# Tuning an antibody against SdhE

The target is FAD assembly factor SdhE from a Rhodospirillaceae bacterium: MGETEEDLRRRLYYQAAHRGMKESDLLLGTFAKVHLPRFDATQLAEFDRLLQLQDRDILYWRLGQEPLPPEHDGPVMRLLLAFTLVAGFSISEKR

The starting antibody Fv, with each chain numbered sequentially and prefixed H: (heavy) or L: (light) to distinguish it from the unprefixed target, is: VH: EVQLVESGGGLVQPGGSLRLSCAASGFSLSLQLMHWVRQAPGKGLEWVASITTVFGSTSYADSVKGRFTISADTSKNTAYLQMNSLRAEDTAVYYCARNTSIGLDYWGQGTLVTVSS VL: DIQMTQSPSSLSASVGDRVTITCRASQSNPKNVAWYQQKPGKAPKLLIYSATILHSGVPSRFSGSRSGTDFTLTISSLQPEDFATYYCQQLKGLTATFGQGTKVEIK

Predicted structure:
């Protein structure tokens, strides 16, 4: 791997916060801000793969509108699906 | 702590209107799927309406289409059910509930709507 | 339109009995089926989601299964606190359809 763990965290936060869709930016950006500092190398690798998925699918799974496929069921995905946005958090702070 | 509190129920005559509120605390209504589910006395659960800010979508049971309107005000963290042209068969306890990847995991305690002459 | 046909509408059982409740979905490939418990004067509580997965804090005597469009809630050894009404529910899109309910009574 050619990037440091610090560089990886920075890249993943950027990718999570800049999805190009307001709903995904808020969810994934906020999730990354809370969790990325605490992820180990395995969790960082899972999150990197998770960010390659379609935002629409992630949102549907999180809302319970579609069941999570077993091939995407992992510890980081479970954290994301259970992640609760706290009232008062501004969506504009995620830009 | 996650909480949902319904209010606005009461006694109303047929043809009348009521607006129910569902105040959420401990989580943001943004990016949530919220339902209104009602239960007539001695009867089962009946889904009424749903709203989510994800893709700006609402849905209604056939029994209430055209009469009820669901909405949400994320700045007040509150969902609403506007009920017009009320009928006796709309008499029920009305619950609001949050839907997540695991289903309707939190419910309010309900608010009673009685439609009677 | 989705319909969830639940049976039986009521049953009587003793503590320690095995109880089985069935729910049939009207659509050919149903997804996201959940089971709820409701006690008088209380809001429903989630028991099982995705047909088979126990919600956190739900005793292991509860289980869910699926065969095609048929969904089953089983209580392997009924306890006094399990006397309640049970509902199956399916989410499709934004629509949350409930079964008619099954009242589980003592005796």
């Amino acid at each position: 791997m050619g990037e440091t763990e610090e560089d990886l965290r920075r890249r993943l936060y950027y990718q999570a916060a800049h999805r190009g869709m307001k709903e995904s930016d808020l969810l994934l950006g906020t999730f990354a801000k809370v969790h990325l500092p605490r992820f180990d190398a395995t969790q960082l690798a899972e999150f990197d793969r998770l960010l390659q998925l379609q935002d629409r699918d992630i949102l549907y799974w999180r809302l319970g509108q579609e069941p999570l496929p077993p091939e995407h069921d992992g510890p980081v995905m479970r954290l994301l699906l259970a992640f609760t946005l706290v009232a008062g958090f501004s969506i504009s702070e995620k830009r | 702590e996650v909480q949902l509190v319904e209010s606005g129920g009461g006694l109303v005559q047929p043809g009348g209107s009521l607006r129910l509120s569902c105040a959420a605390s401990g989580f943001s209504l943004s990016l949530q799927l919220m339902h209104w589910v009602r239960q007539a006395p001695g009867k089962g659960l009946e889904w009424v309406a749903s709203i989510t800010t994800v893709f700006g979508s609402t849905s209604y049971a056939d029994s209430v289409k055209g009469r009820f309107t669901i909405s949400a005000d994320t700045s007040k963290n509150t969902a609403y059910l506007q009920m017009n042209s009320l009928r006796a068969e709309d008499t029920a306890v009305y619950y609001c509930a949050r839907n997540t990847s695991i289903g309707l995991d939190y419910w309010g305690q309900g608010t009673l709507v009685t439609v009677s002459s | 339109d989705i319909q969830m046909t639940q049976s039986p509408s009521s049953l009587s059982a003793s503590v320690g009995d095995r109880v089985t409740i069935t729910c049939r979905a009207s659509q050919s490939n149903p997804k996201n089926v959940a089971w709820y418990q409701q006690k008088p004067g209380k809001a429903p509580k989630l028991l099982i989601y995705s047909a088979t997965i126990l919600h956190s804090g739900v005793p292991s005597r509860f289980s869910g299964s699926r065969s095609g469009t048929d969904f089953t809630l089983t209580i392997s050894s009924l306890q006094p606190e399990d006397f309640a009404t049970y509902y199956c529910q399916q989410l499709k899109g934004l629509t949350a359809t409930f079964g008619q309910g099954t009242k589980v009574e003592i005796k």

All structures and binding outcomes here are computational predictions, and none has been measured.

## 1. What do H:S28F, H:S101Q and H:I102M do?

Predicted binding is weaker. In the starting design, H:S28 and H:S101 make backbone hydrogen bonds with the target's L85 and R62, while H:I102 has no consistent partner. The variant cannot be placed reliably, so its contacts are unknown. The starting design remains the template, the best design so far.

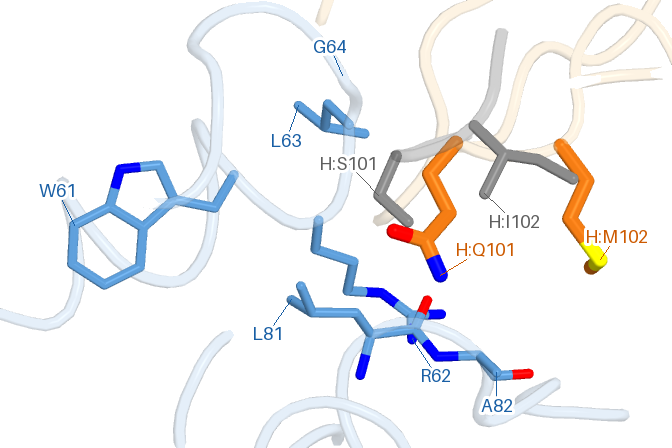
H:S101Q and H:I102M near R62, L81 and A82, with old side chains gray, new ones orange and target residues blue. The close-ups each come from a single predicted structure, whose polar contacts are dashed; the text counts only contacts that most of the models share.

## 2. How do H:L31M, H:V54T, H:F55Y and H:N99I fare?

They are predicted to be very damaging. In the template, H:L31 nestles against E23, L26, L27 and L85, H:V54 against L59 and L63, and H:F55 against M21, R56 and Y60. H:N99 hydrogen-bonds to L63's backbone. No dependable structure emerges, but adding hydroxyls to largely hydrophobic contacts may be costly.

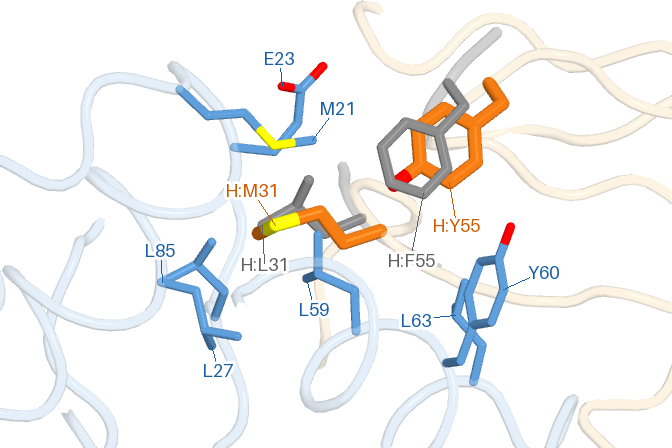
H:L31M and H:F55Y near M21, E23, L27 and Y60.

## 3. What about H:G26S, H:S28F, H:Q32Y and H:I102M?

Predicted binding is stronger, and this becomes the template. H:F28 gives up the backbone bond to L85 but lies against both L26 and L85. H:Y32 packs and hydrogen-bonds with R62, which glutamine only grazed. H:M102 reaches A82, while H:S26 stays peripheral. Covering more hydrophobic surface plausibly helps, though no single swap can take the credit.

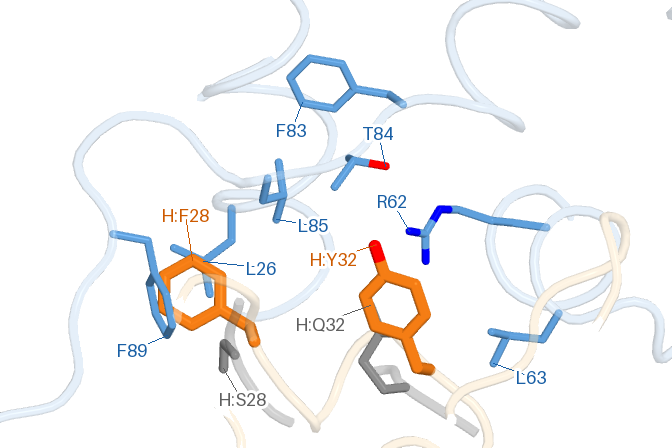
H:S28F and H:Q32Y near L26, R62 and L85, with the old binder laid onto the new pose.

## 4. What comes of H:L31Q, H:F55G and L:L94F?

Predicted binding is much weaker, with no trustworthy pose. Glutamine puts a polar group where H:L31 meets L27 and L85, and glycine deletes the ring resting on L59, Y60 and L63. Either could undermine the packing. L:L94 only brushes Q65 in the template.

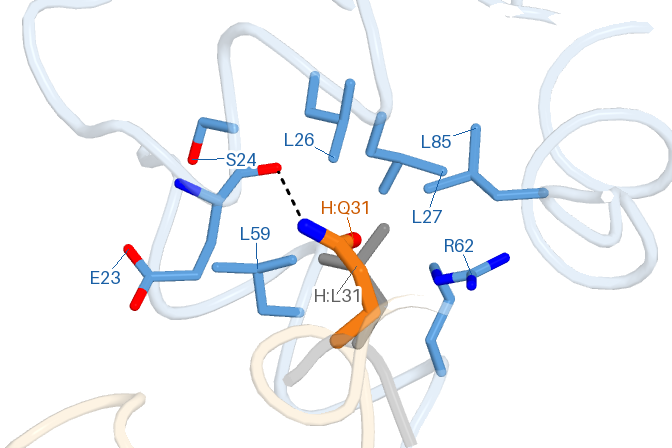
H:L31Q among E23, L26, L27 and L85.

## 5. How does the template take H:S26I, H:F27Y, H:F55I and H:M102Y?

The set is predicted to be severely damaging. H:S26 and H:F27 merely skim L85, whereas H:F55 and H:M102 make real packing contacts. The new arrangement is uncertain, but isoleucine may not cover what the ring does, and tyrosine may fit poorly beside A82.

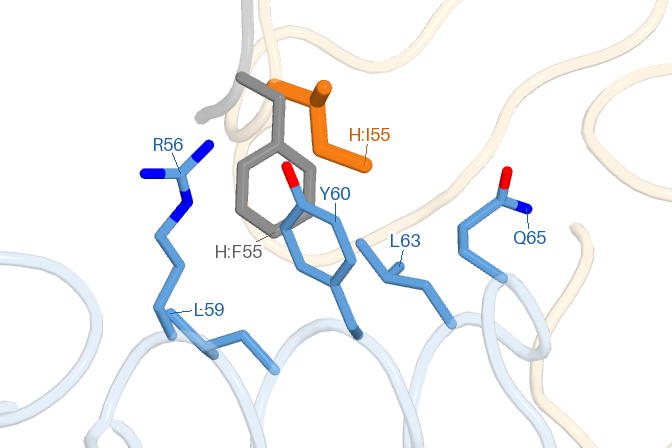
H:F55I beside L59, Y60 and L63.

## 6. What happens with H:R98Y, H:N99F, L:N32Q and L:L91Y?

The modelled binding weakens. H:F99 packs more closely on L63, but the other three new residues have no lasting contact, and the bond from L:N32 to G64's backbone disappears. H:L31 and H:T100 also lose contacts with R62. These losses seem to outweigh the gain.

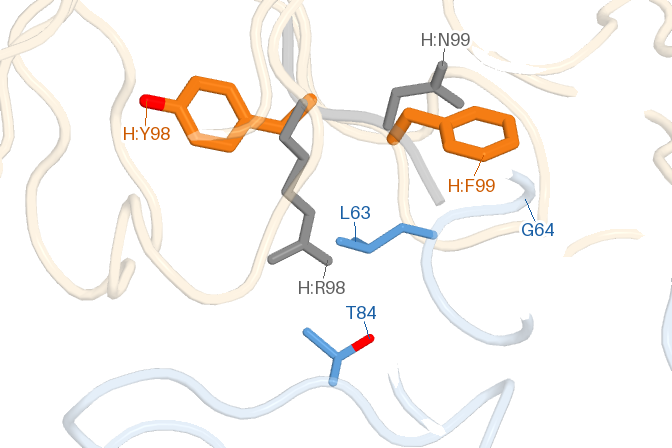
H:N99F and H:R98Y near L63, G64 and T84.

## 7. Where do H:S26Q, H:F28S and H:T100L lead?

They lead to far weaker predicted binding. H:S28 hardly reaches L26, where phenylalanine covered both L26 and L85. H:L100 still meets R62 and H:Q26 stays marginal, but H:L31's backbone bond to R62 goes, as does packing on L63 and A82. The interface appears to loosen in several places.

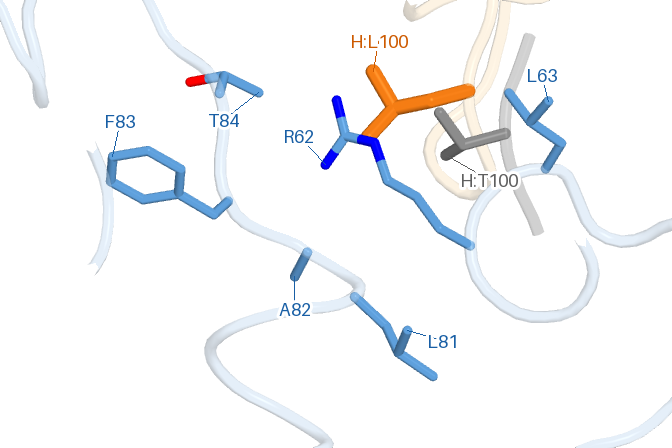
H:T100L near R62, L63 and A82.

## 8. What is the effect of H:S101D, H:M102F and L:L94F?

Predicted binding falls sharply, and the complex cannot be modelled with confidence. In the template, H:S101 bonds twice to R62's backbone, H:M102 rests on A82 and L:L94 grazes Q65. Aspartate might seem a natural partner for arginine, but its charged side chain cannot donate a hydrogen bond to the backbone, which may matter here.

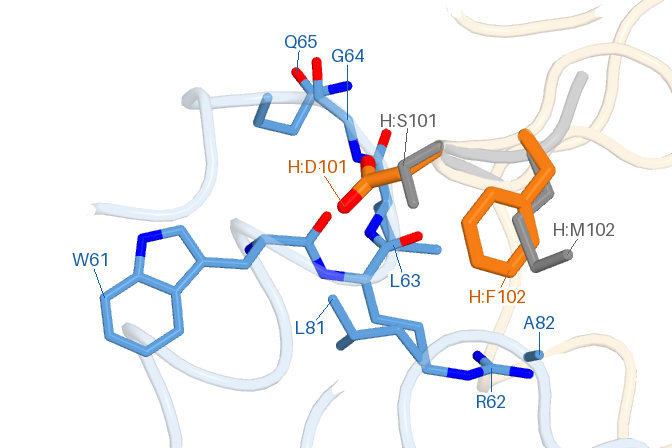
H:S101D and H:M102F near R62, L81 and A82, with the variant laid onto the earlier design's pose.

## 9. Do H:S26G, H:Y32Q, H:V54L and L:P30D matter?

Together they are predicted to be highly damaging. Two reverse swaps from trial 3, one removing the tyrosine that holds R62. H:V54L enlarges a residue set against E23, while L:P30 has no regular partner. Without a reliable pose, the cause remains open.

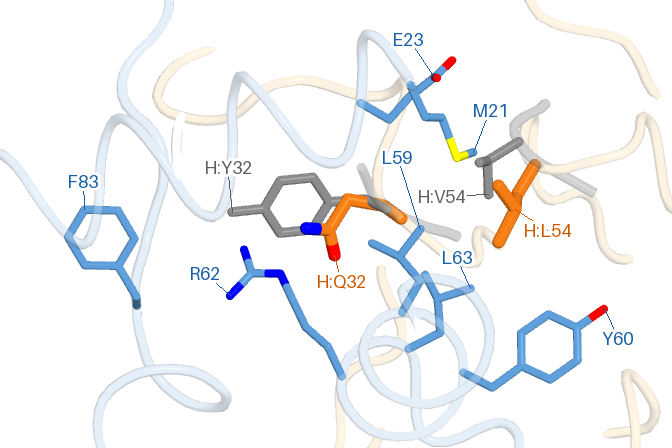
H:V54L and H:Y32Q near E23, R62 and L63.

## 10. What does L:K31M do alone?

The swap is predicted to be advantageous and joins the template. The lysine, salt-bridged to E66 in the starting design, has no stable contact in the trial 3 template. Methionine settles against P67, and its uncharged, flexible chain probably suits proline's nonpolar ring. Elsewhere, H:S30 picks up E23 and H:F55 lets go of L63.

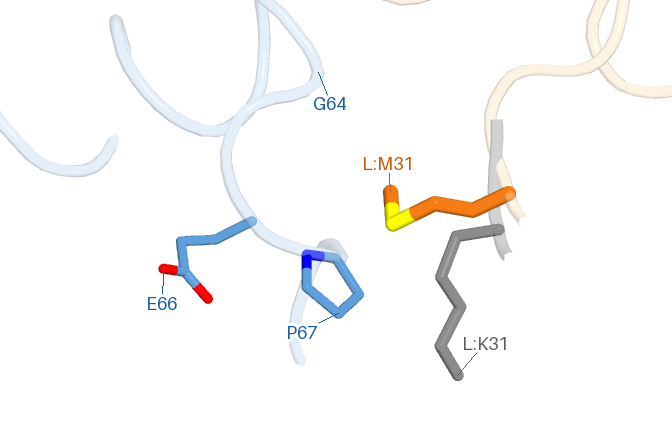
L:K31M beside G64, E66 and P67.

## 11. How do H:F28M, H:S30Q and H:Y32L compare?

Predicted binding is weaker than the template's. H:M28 exchanges L26 for packing and a backbone bond with L85, and H:Q30 moves from E23 to L26. H:L32 cannot make tyrosine's hydrogen bond to R62, and H:S101 loses one of its own. A looser hold on R62 may be responsible.

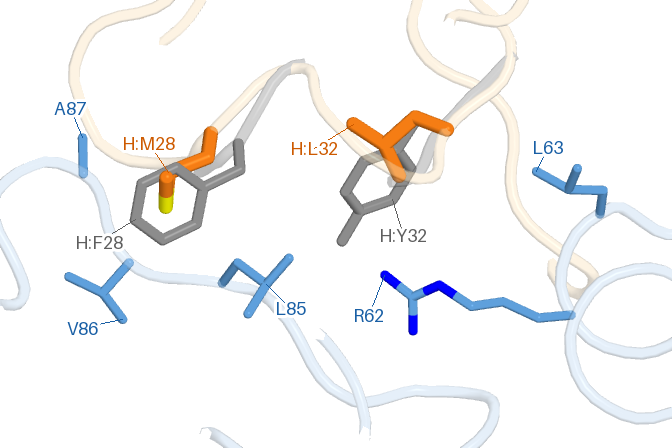
H:F28M and H:Y32L near R62, L63 and L85, with the old binder laid onto the new pose.

## 12. What follows from H:F28P, H:T100N, L:M31K and L:L94T?

Much weaker binding is predicted. H:P28 still covers L26, and L:T94 touches the target as lightly as leucine did. However, H:N100 leaves R62, H:S101 loses both bonds to it, and the restored lysine abandons P67, undoing the change from trial 10.

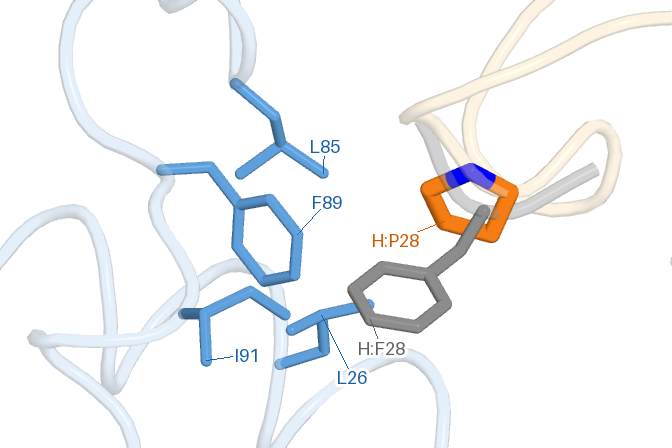
H:F28P near L26, L85 and F89.

## 13. Does H:F27I make a difference?

Yes, it is predicted to be damaging. Both residues only skim the target around L85, and H:L31 even gains packing on L26, so the contacts do not explain the result. The ring may instead support the shape of its own loop, CDR-H1.

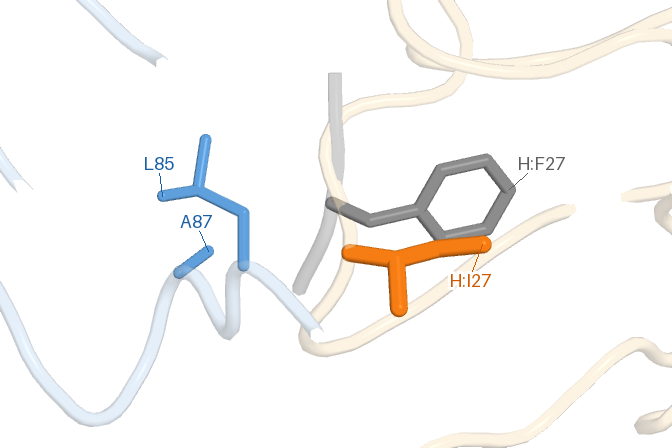
H:F27I beside L85 and A87.

## 14. What do H:N99S, H:S101Q and L:A96V bring?

They bring stronger predicted binding, and all three enter the template. H:Q101 keeps the backbone-to-backbone bond with R62, while its longer side chain lies along R62 and L81 and hydrogen-bonds to L81's backbone. H:S99 still just brushes L63, and L:V96 stays off the target. Q65 loses its bond to L:G93 but gains H:L33 and H:T52 as partners.

Glutamine's reach is a plausible contributor, though it is not tested alone. All three swaps from trial 1 are now present, suggesting that their value depends on their neighbors.

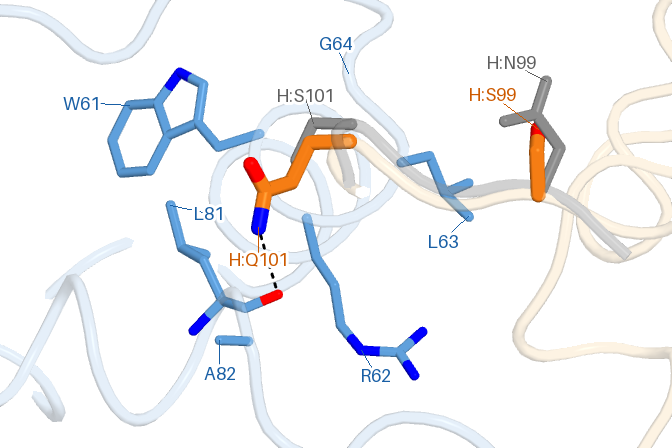
H:S101Q and H:N99S near R62, L63 and L81.

## 15. How do H:S26L, H:F27M, H:L31F and H:T100I perform?

Predicted binding is far weaker. H:L26 gains a backbone bond with A87, H:M27 grazes that residue, and H:F31 keeps leucine's partners. But H:I100 trades L63 for A82, and the hydrogen bonds from H:T52 to Q65 and H:Q101 to L81 vanish. The bulkier residues may shift the loops out of position.

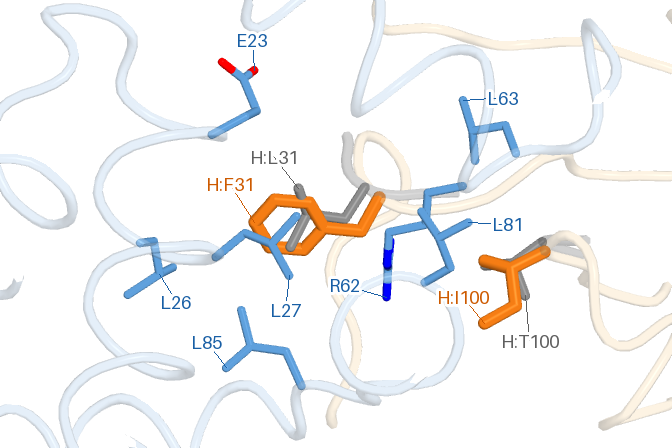
H:L31F and H:T100I near E23, L26, R62 and L63.

## 16. What changes with H:F28L, H:L31F and H:T100A?

This combination is predicted to be very damaging. H:L28 loses the ring's packing on L26, L85 and F89, and H:A100 scarcely reaches R62 and L63. H:F31 adds L27 and L59, yet both it and H:Q101 lose their backbone bonds to R62. Extra bulk in one place apparently cannot offset gaps elsewhere.

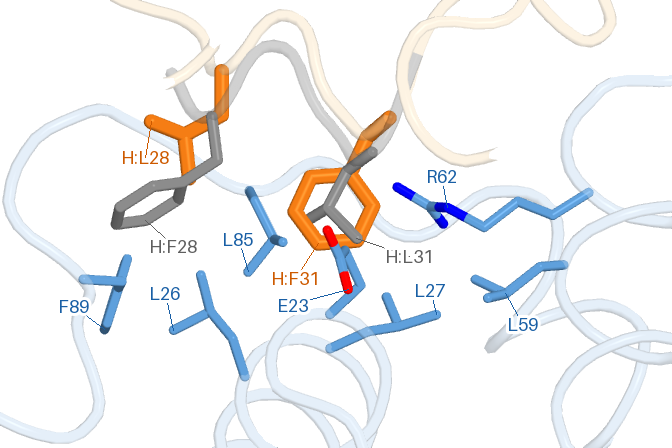
H:L31F and H:F28L among L26, L27, L85 and F89.

## 17. And what of H:S26G, H:L31V and L:L91I?

Binding is predicted to be much weaker. H:G26 gains a backbone bond with A87, while L:I91 loses leucine's faint contacts. H:V31 retains E23 and L85 but loses L26 and the bond to R62, suggesting that valine is too short for this site.

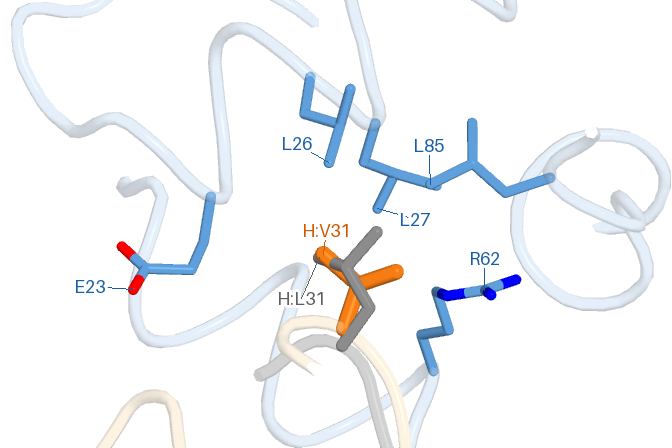
H:L31V near E23, L26, R62 and L85.

## What SdhE wants from a binder

The best design comes from trial 14 and also carries the swaps of trials 3 and 10. Its modelled interface is confident, and its predicted binding is far stronger than at the start.

Its sequence is: VH: EVQLVESGGGLVQPGGSLRLSCAASSFFLSLYLMHWVRQAPGKGLEWVASITTVFGSTSYADSVKGRFTISADTSKNTAYLQMNSLRAEDTAVYYCARSTQMGLDYWGQGTLVTVSS VL: DIQMTQSPSSLSASVGDRVTITCRASQSNPMNVAWYQQKPGKAPKLLIYSATILHSGVPSRFSGSRSGTDFTLTISSLQPEDFATYYCQQLKGLTVTFGQGTKVEIK

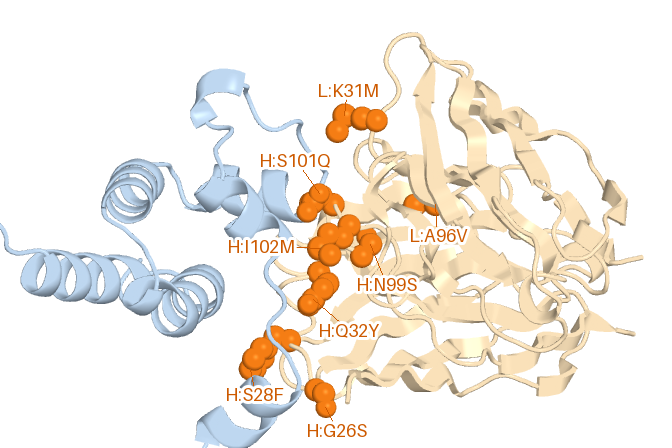
The final complex, with the target pale blue, the binder pale orange and side chains that differ from the start as orange spheres.

The predictions favor well-fitted hydrophobic side chains on the target's nonpolar patches: phenylalanine at H:28 over L26, L85 and F89, leucine at H:31 between E23, L26 and L85, and phenylalanine at H:55 against M21, R56, L59 and Y60. Flexible methionines suit A82 (from H:102) and P67 (from L:31), the latter being the only gain traced to a single swap.

They also favor a close hold on the stretch from R62 to Q65. Threonine at H:100 packs against R62 and L63, the backbones of H:L31 and H:Q101 bond to R62, and the glutamine reaches on to L81. The small polar residues L:N32 and H:T52 bond to G64 and Q65.

The predictions argue for keeping H:F27 and H:Y32, and against replacing H:L31, H:F55 or H:T100, putting an aromatic ring at H:102, or trading hydrogen bonds with R62 for extra packing. Most of these warnings come from grouped swaps, so the cost of each one alone remains uncertain.